# Side-chain changes in a minibinder against a polymerase beta nucleotidyltransferase domain-containing protein

The binder covers a surface formed by helices, strands and loops of its target, a polymerase beta nucleotidyltransferase domain-containing protein. Aliphatic and aromatic side chains lie there alongside several acidic and basic ones.

Target sequence: MRALRRVDLECREEIYQKIAIYVERLTRVWKPQAVLLFGSFARDDVHEGSDVDIAVIADFREPFLDRIRRLLDLNEGLSLPLEPVGYTPEEFRTMWRVGNRFVREVAAHGRVLHGDLAGVFPGRRLRGRRDDGTA

The 91-residue minibinder meets this surface through helix 2, helix 4 and its C-terminal loop.

Starting design: MSLEERAAALFERLMAVSSEREAYRLIIDFLQELQREGVGPREILRLARKVKREVKEVYLSNGGERDKAYKPVKLAVKHYAEFYLGEVDIR

This is the structural model for those sequences.
Amino acid sequence: MRALRRVDLECREEIYQKIAIYVERLTRVWKPQAVLLFGSFARDDVHEGSDVDIAVIADFREPFLDRIRRLLDLNEGLSLPLEPVGYTPEEFRTMWRVGNRFVREVAAHGRVLHGDLAGVFPGRRLRGRRDDGTA
Amino acid sequence: MSLEERAAALFERLMAVSSEREAYRLIIDFLQELQREGVGPREILRLARKVKREVKEVYLSNGGERDKAYKPVKLAVKHYAEFYLGEVDIR
Repeated sequence: MRALRRVDLECREEIYQKIAIYVERLTRVWKPQAVLLFGSFARDDVHEGSDVDIAVIADFREPFLDRIRRLLDLNEGLSLPLEPVGYTPEEFRTMWRVGNRFVREVAAHGRVLHGDLAGVFPGRRLRGRRDDGTA
Repeated sequence: MSLEERAAALFERLMAVSSEREAYRLIIDFLQELQREGVGPREILRLARKVKREVKEVYLSNGGERDKAYKPVKLAVKHYAEFYLGEVDIR
């Protein structure tokens, strides 16, 4: 069943345009190695209650929890249903290496909006258990 | 003030916030204060989940009307568990 708004295609296009603006804002602040969209929007399984799940991999200088506040502040005027999270490349690599389920899911199924994961995982494939994790 | 009393105080403040942004500030400050005091991440998460449950109960009792606290607390707890404990918040 498709749980989209009555102007589904136009509403979805507007949301993606706002996501692009958001990505431009965050790239000016942190110059990230990668920005990934994951969850419902990465799978094109979007409904009225869907959150915009964004992982930002950058050389953050702030403590982990302060990054979330700053990432949410960049949503000013866009009113996206954001759920952002920020990791340093070293944090992301470490979490991936130890089998962190969240980071493994993002790495396997995330859609790259900016940059790439090559700078985060130089010289290695990113898929750990399956050859193709596409849902 | 005991850790349980501090969590109860956080809940009371969360019920009085005027915005989601204010709620984020409160829960993040709570987590960071406990970290600075040397409280272990598992105990911090336990306290945060207790606060989340209490906020969720209010949220559900109101049918989610005009909620300002539940979404920020849920997100903070989710990311805390994922980062500091390697846990996935499936709920």

Every structure and every effect on binding described here is computed by a predictive model, not measured. Changes always refer to binder residues, and each variant is built on, and compared with, the best design so far.

## 1. K71R/F83I

Both changes fall in helix 4, where K71 grazes target D51 and F83 sits among target F64, Y87, E91 and M95. The variant shows a large predicted loss and is set aside. The model cannot place it reliably on the target. Isoleucine may fail to fill the space of the phenyl ring, although K71R could also contribute.

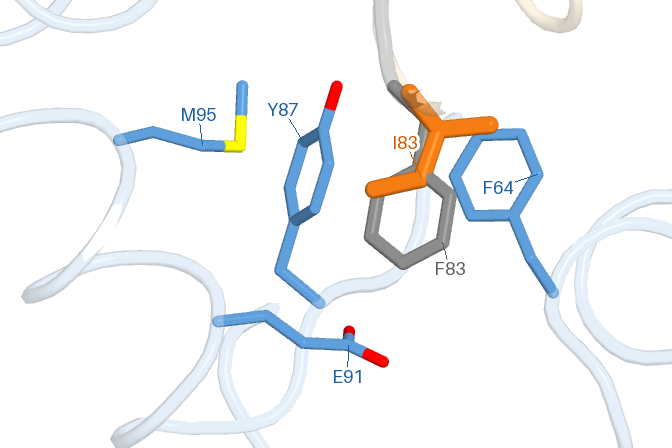
F83I beside target F64, Y87, E91 and M95, with the old side chain in gray, the new one in orange and target residues in blue. In every panel, a dashed line is a polar contact in that particular model; the discussion ignores those that don't recur across predictions.

## 2. V88L

In the binder's C-terminal loop, V88 rests against target R101 and F102. Leucine is predicted to be neutral, so valine stays. L88 only brushes target R101, which suggests that close packing here adds little to this design.

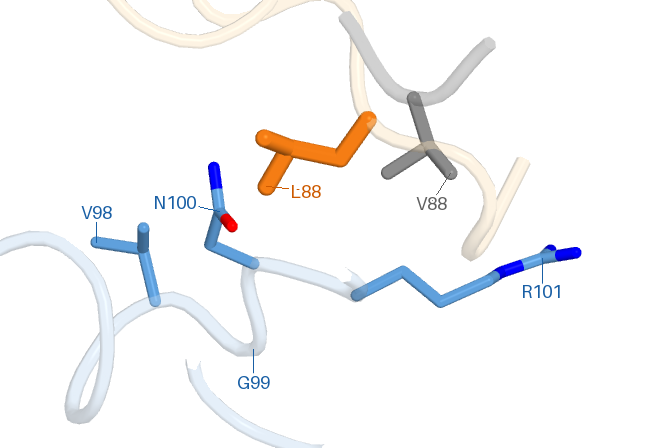
V88L near target V98, G99, N100 and R101, with the old binder superposed on the new pose.

## 3. R21M/F83Q/I90V

R21 in helix 2 forms a salt bridge with target D73, F83 occupies the pocket by target F64 and Y87, and loop residue I90 has no stable contact. The predicted effect is strongly negative, and the starting design stands. No dependable binding geometry emerges. Losing a charge pair and putting a polar amide into a largely nonpolar pocket are both plausible causes.

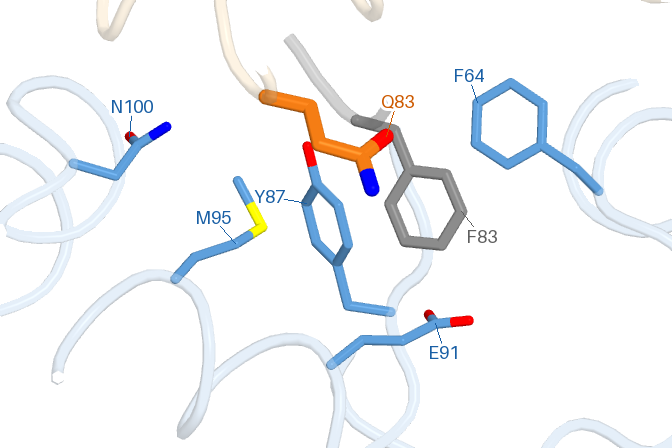
F83Q with target F64, Y87, E91, M95 and N100.

## 4. I28Y/Y84E

I28 in helix 2 lies against target L65, and Y84 in helix 4 against target F64. This variant is predicted to bind far worse and is dropped. Its position on the target is uncertain, but tyrosine may crowd the helix 2 contact, while glutamate would put a charge where two aromatic rings meet.

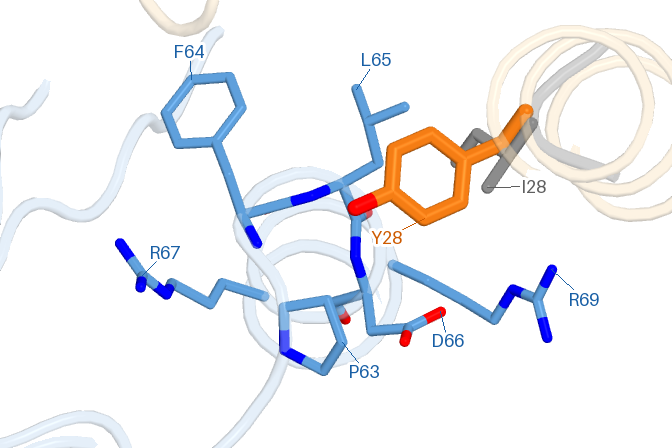
I28Y near target F64, L65, D66 and R69, with the variant superposed on the earlier design's pose.

## 5. I28Y/L31V/Q32N

Along helix 2, I28 and L31 both contact target L65, and Q32 hydrogen-bonds to target D66. The combination gives a predicted loss and is not kept. Y28 packs against both target residues and makes its own hydrogen bond to D66, V31 still reaches L65, and N32 only skims the pair. The new bond apparently does not offset the added bulk at position 28 or the shorter side chains at 31 and 32.

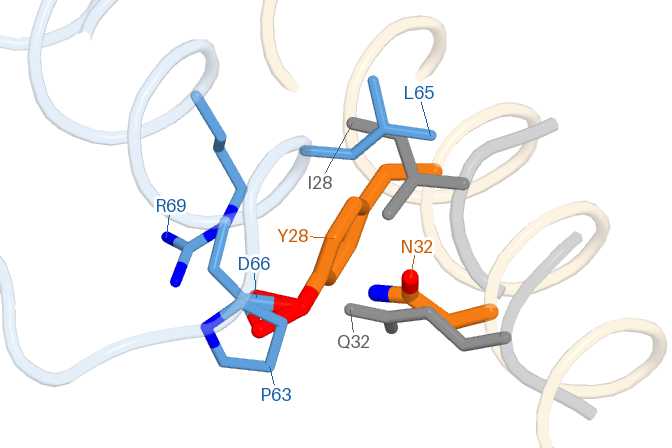
I28Y and Q32N with target P63, L65, D66 and R69.

## 6. R21K/Y24V/F83V

In helix 2, R21 pairs with target D73 and Y24 leans on target L72, while F83 in helix 4 fills its pocket. The changes are predicted to be strongly deleterious, and none is retained. With no reliable model of the complex, the cause stays open, though the removal of F83 is shared with variants 1 and 3.

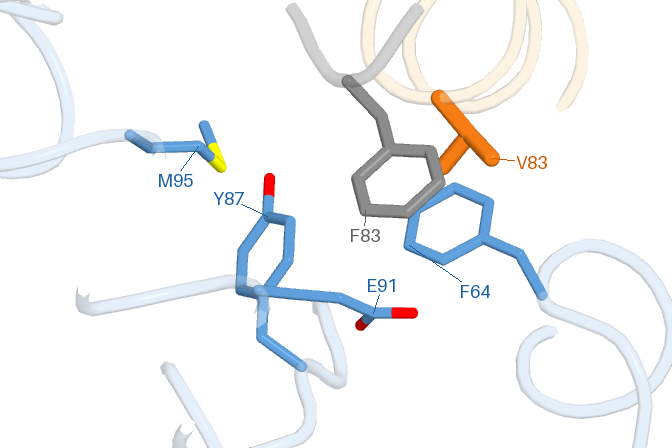
F83V with target F64, Y87, E91 and M95.

## 7. Q35H/F83D/V88F

Q35 in helix 2 makes a glancing contact with target L65, F83 has target E91 among its neighbours, and V88 meets target R101 and F102. A large predicted loss leaves the starting design in place. The variant has no well-defined pose. Aspartate at position 83 is a likely burden, since it would bring a negative charge into nonpolar surroundings next to a glutamate.

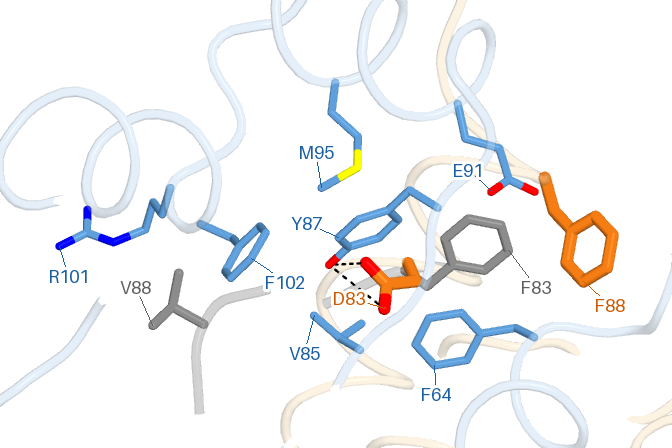
F83D and V88F with target F64, Y87, E91, M95, R101 and F102.

## 8. Q35Y/V88Q

Binder Q35 lies just within reach of target L65, and V88 packs against target R101 and F102. The predicted effect is negative, so both changes are discarded. Y35 finds no consistent partner, and Q88 keeps target R101 but loses F102. A polar side chain may suit that ring poorly, but variant 2 loses the same contact without penalty, so the contacts do not fully explain the result.

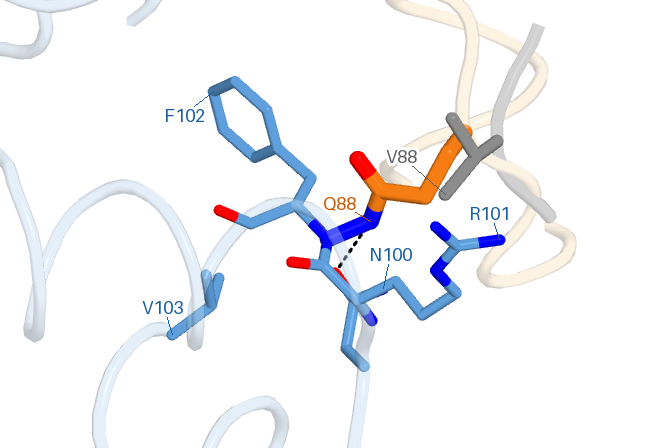
V88Q with target N100, R101, F102 and V103.

## 9. L31F/Q35R/Y80F

These positions converge on target L65: L31 of helix 2 and Y80 of helix 4 pack against it, and Q35 touches it lightly. The variant is predicted to bind worse and is not carried forward. Its contacts cannot be assigned with confidence. A ring at position 31 might crowd the site, but the added charge or the missing hydroxyl could also matter.

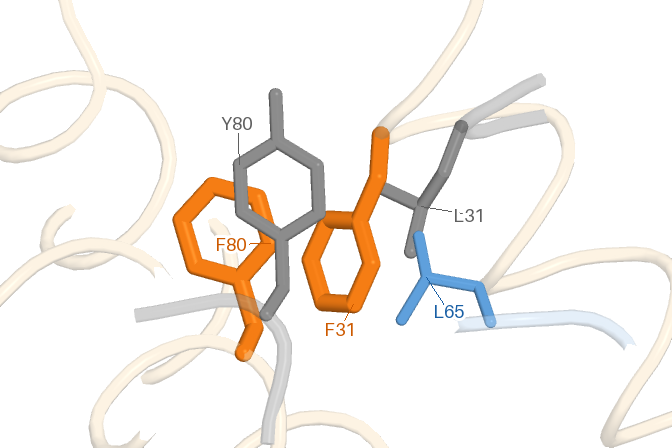
L31F and Y80F with target L65.

## 10. Y24I

The aromatic side chain of Y24, in helix 2, contacts target L72. Isoleucine gives a large predicted gain, and this variant becomes the best design so far. I24 keeps target L72 and also reaches I68 and R69. A compact aliphatic side chain probably settles between these turns of the target helix more easily than a long ring with a polar tip.

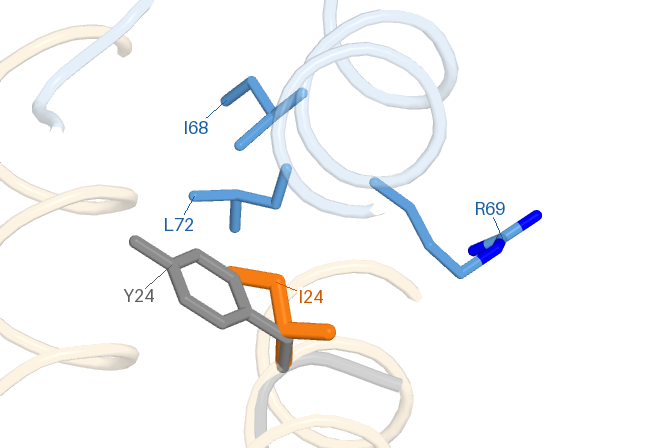
Y24I with target I68, R69 and L72.

## 11. K78R

In the Y24I design, K78 of helix 4 forms salt bridges with target D53 and E83. Predicted binding is essentially unchanged with arginine, and lysine is retained. R78 preserves both bridges and adds packing against target E83, so the positive charge seems to matter more than the group that carries it.

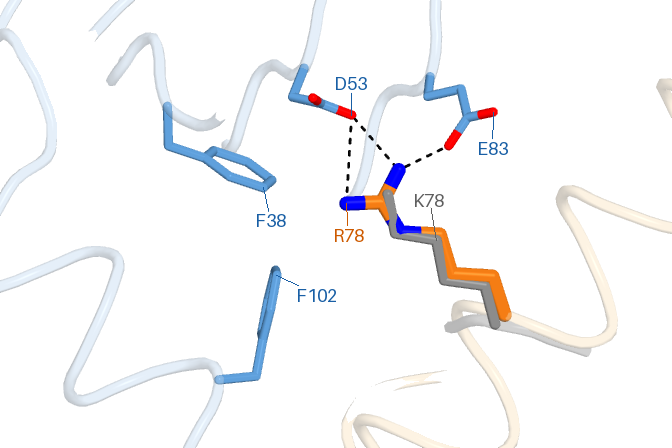
K78R with target F38, D53, E83 and F102.

## 12. I28L

Binder I28 presses on target L65 from helix 2. Its isomer leucine is predicted to be deleterious and is not adopted. L28 touches target R69 as well as L65, so lost contact does not account for the outcome. Isoleucine's branch close to the backbone may simply fit this space better.

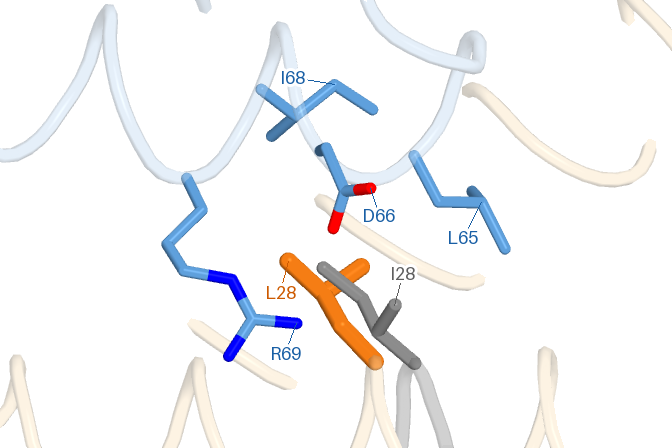
I28L with target L65, D66, I68 and R69.

## 13. Q32L

In the best design so far, Q32 of helix 2 both packs against target L65 and hydrogen-bonds to target D66. The change brings a predicted loss, and glutamine stays. L32 maintains the packing, but its side chain cannot form the hydrogen bond, which is the likely cost.

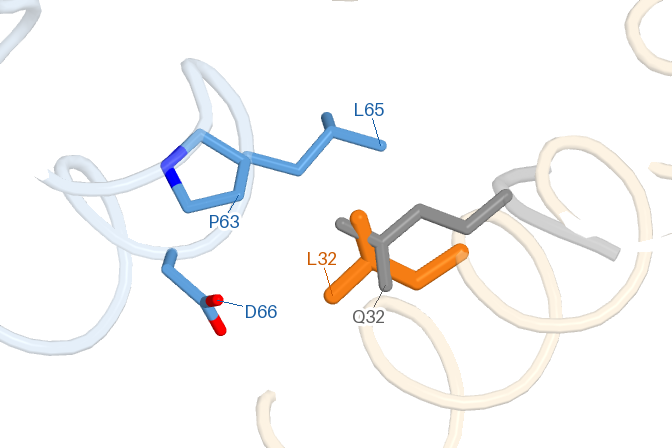
Q32L with target P63, L65 and D66.

## 14. I28V/V88L/I90D

Binder I28 contacts target L65, while in the Y24I design neither V88 nor I90 in the loop holds a steady contact. The variant is predicted to bind better, and all three changes are carried forward. V28 stays on target L65, L88 engages target R101 and F102, and D90 has no stable partner. Binder R21 also gains packing against target R69. The restored loop contact may help, but V88L alone is predicted to be neutral in the starting design, and no single change can be credited.

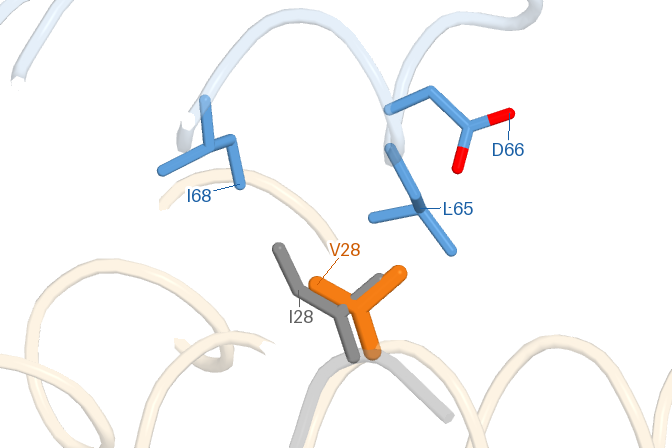
I28V with target L65, D66 and I68.

## 15. V28I/E82P

Binder V28 touches target L65, and E82 in helix 4 lies against target F102 while its backbone hydrogen-bonds to target N100. The predicted effect is positive, making this the best design so far. I28 and P82 keep the contacts of the residues they replace.

Elsewhere, binder K74 gains a salt bridge with target D51, and binder H79 gains packing against target F102 but loses its hydrogen bond to the backbone of target P84. Binder R21 and I24 both give up contact with target R69. Proline removes a charge and restricts the backbone, which may reseat helix 4, although its effect cannot be separated from the return to I28.

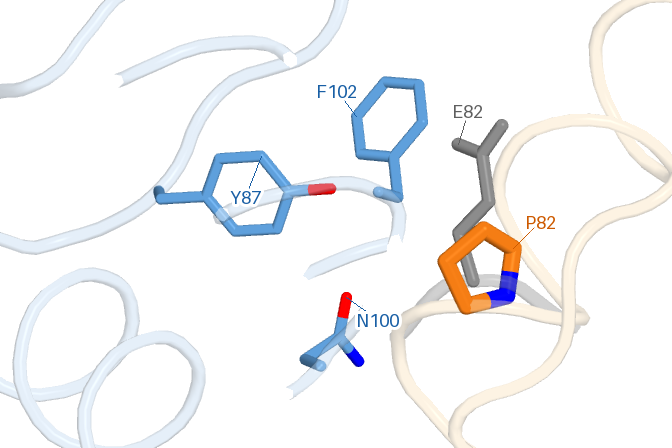
E82P with target Y87, N100 and F102.

## 16. I28T/L75E/F83H

Binder I28 meets target L65, L75 in helix 4 nestles among target I68, L72, E83 and P84, and F83 remains in its pocket. These changes produce a large predicted loss and are rejected. The model finds no trustworthy arrangement of the complex. Each change makes a nonpolar contact more polar, and E75 may also be repelled by target E83.

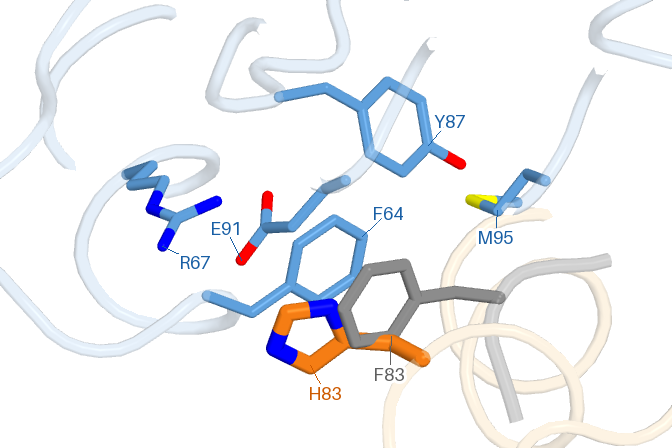
F83H with target F64, R67, Y87, E91 and M95.

## 17. I24L

In the best design so far, I24 of helix 2 packs against target L72. Leucine is predicted to be neutral, and isoleucine is kept. L24 contacts target I68 and R69 instead, suggesting that either isomer can make comparable use of this stretch of helix.

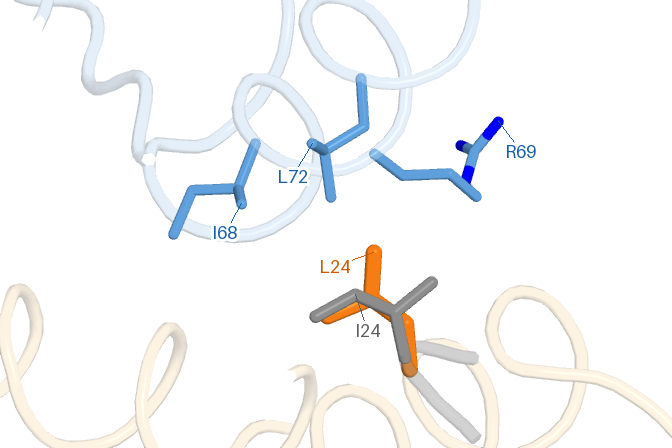
I24L with target I68, R69 and L72.

## The best design and what the predictions favor

Variant 15 is the best design overall. It differs from the start by Y24I/E82P/V88L/I90D, is predicted to bind far better, and has a confidently modelled interface.

Final design: MSLEERAAALFERLMAVSSEREAIRLIIDFLQELQREGVGPREILRLARKVKREVKEVYLSNGGERDKAYKPVKLAVKHYAPFYLGELDDR

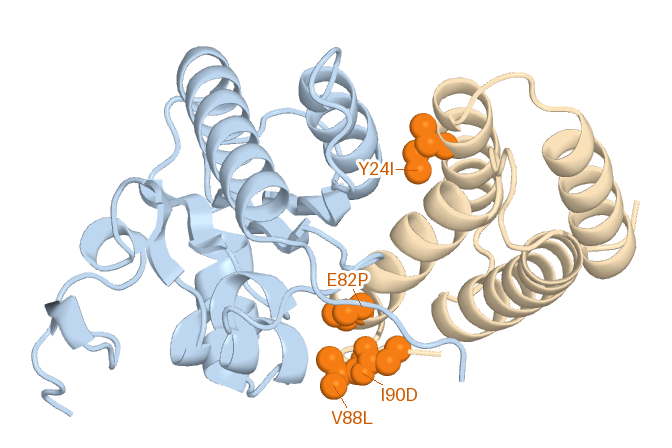
The whole final complex, with the target in pale blue, the binder in pale orange and side chains that differ from the start as orange spheres.

On binder helix 2, the predictions favor medium-sized aliphatic side chains facing target L65, I68 and L72. Position 24 gives the clearest evidence, with isoleucine well ahead of tyrosine and leucine comparable to isoleucine. Position 28 prefers isoleucine to leucine and appears to accept valine. Binder L31, Y80 and Y84 complete the packing around target L65.

On helix 4, the favored design keeps nonpolar L75 and places H79, F83 and Y84 against target F64. Phenylalanine at 83 is a probable anchor: every variant lacking it shows a large predicted loss, though each carries other changes too. Binder P82 and L88 lie against target F102 and are favored only as parts of combinations.

The polar contacts call for matching partners: a hydrogen-bonding glutamine at binder position 32 for target D66, and positive side chains at 21, 74 and 78 for target D73, D51, D53 and E83. Lysine and arginine serve about equally at 78. The predictions argue against removing the hydrogen bond at 32 and, less directly, against bulky rings at 28 or 31, acidic residues at 75 or 84, and smaller or polar replacements for F83.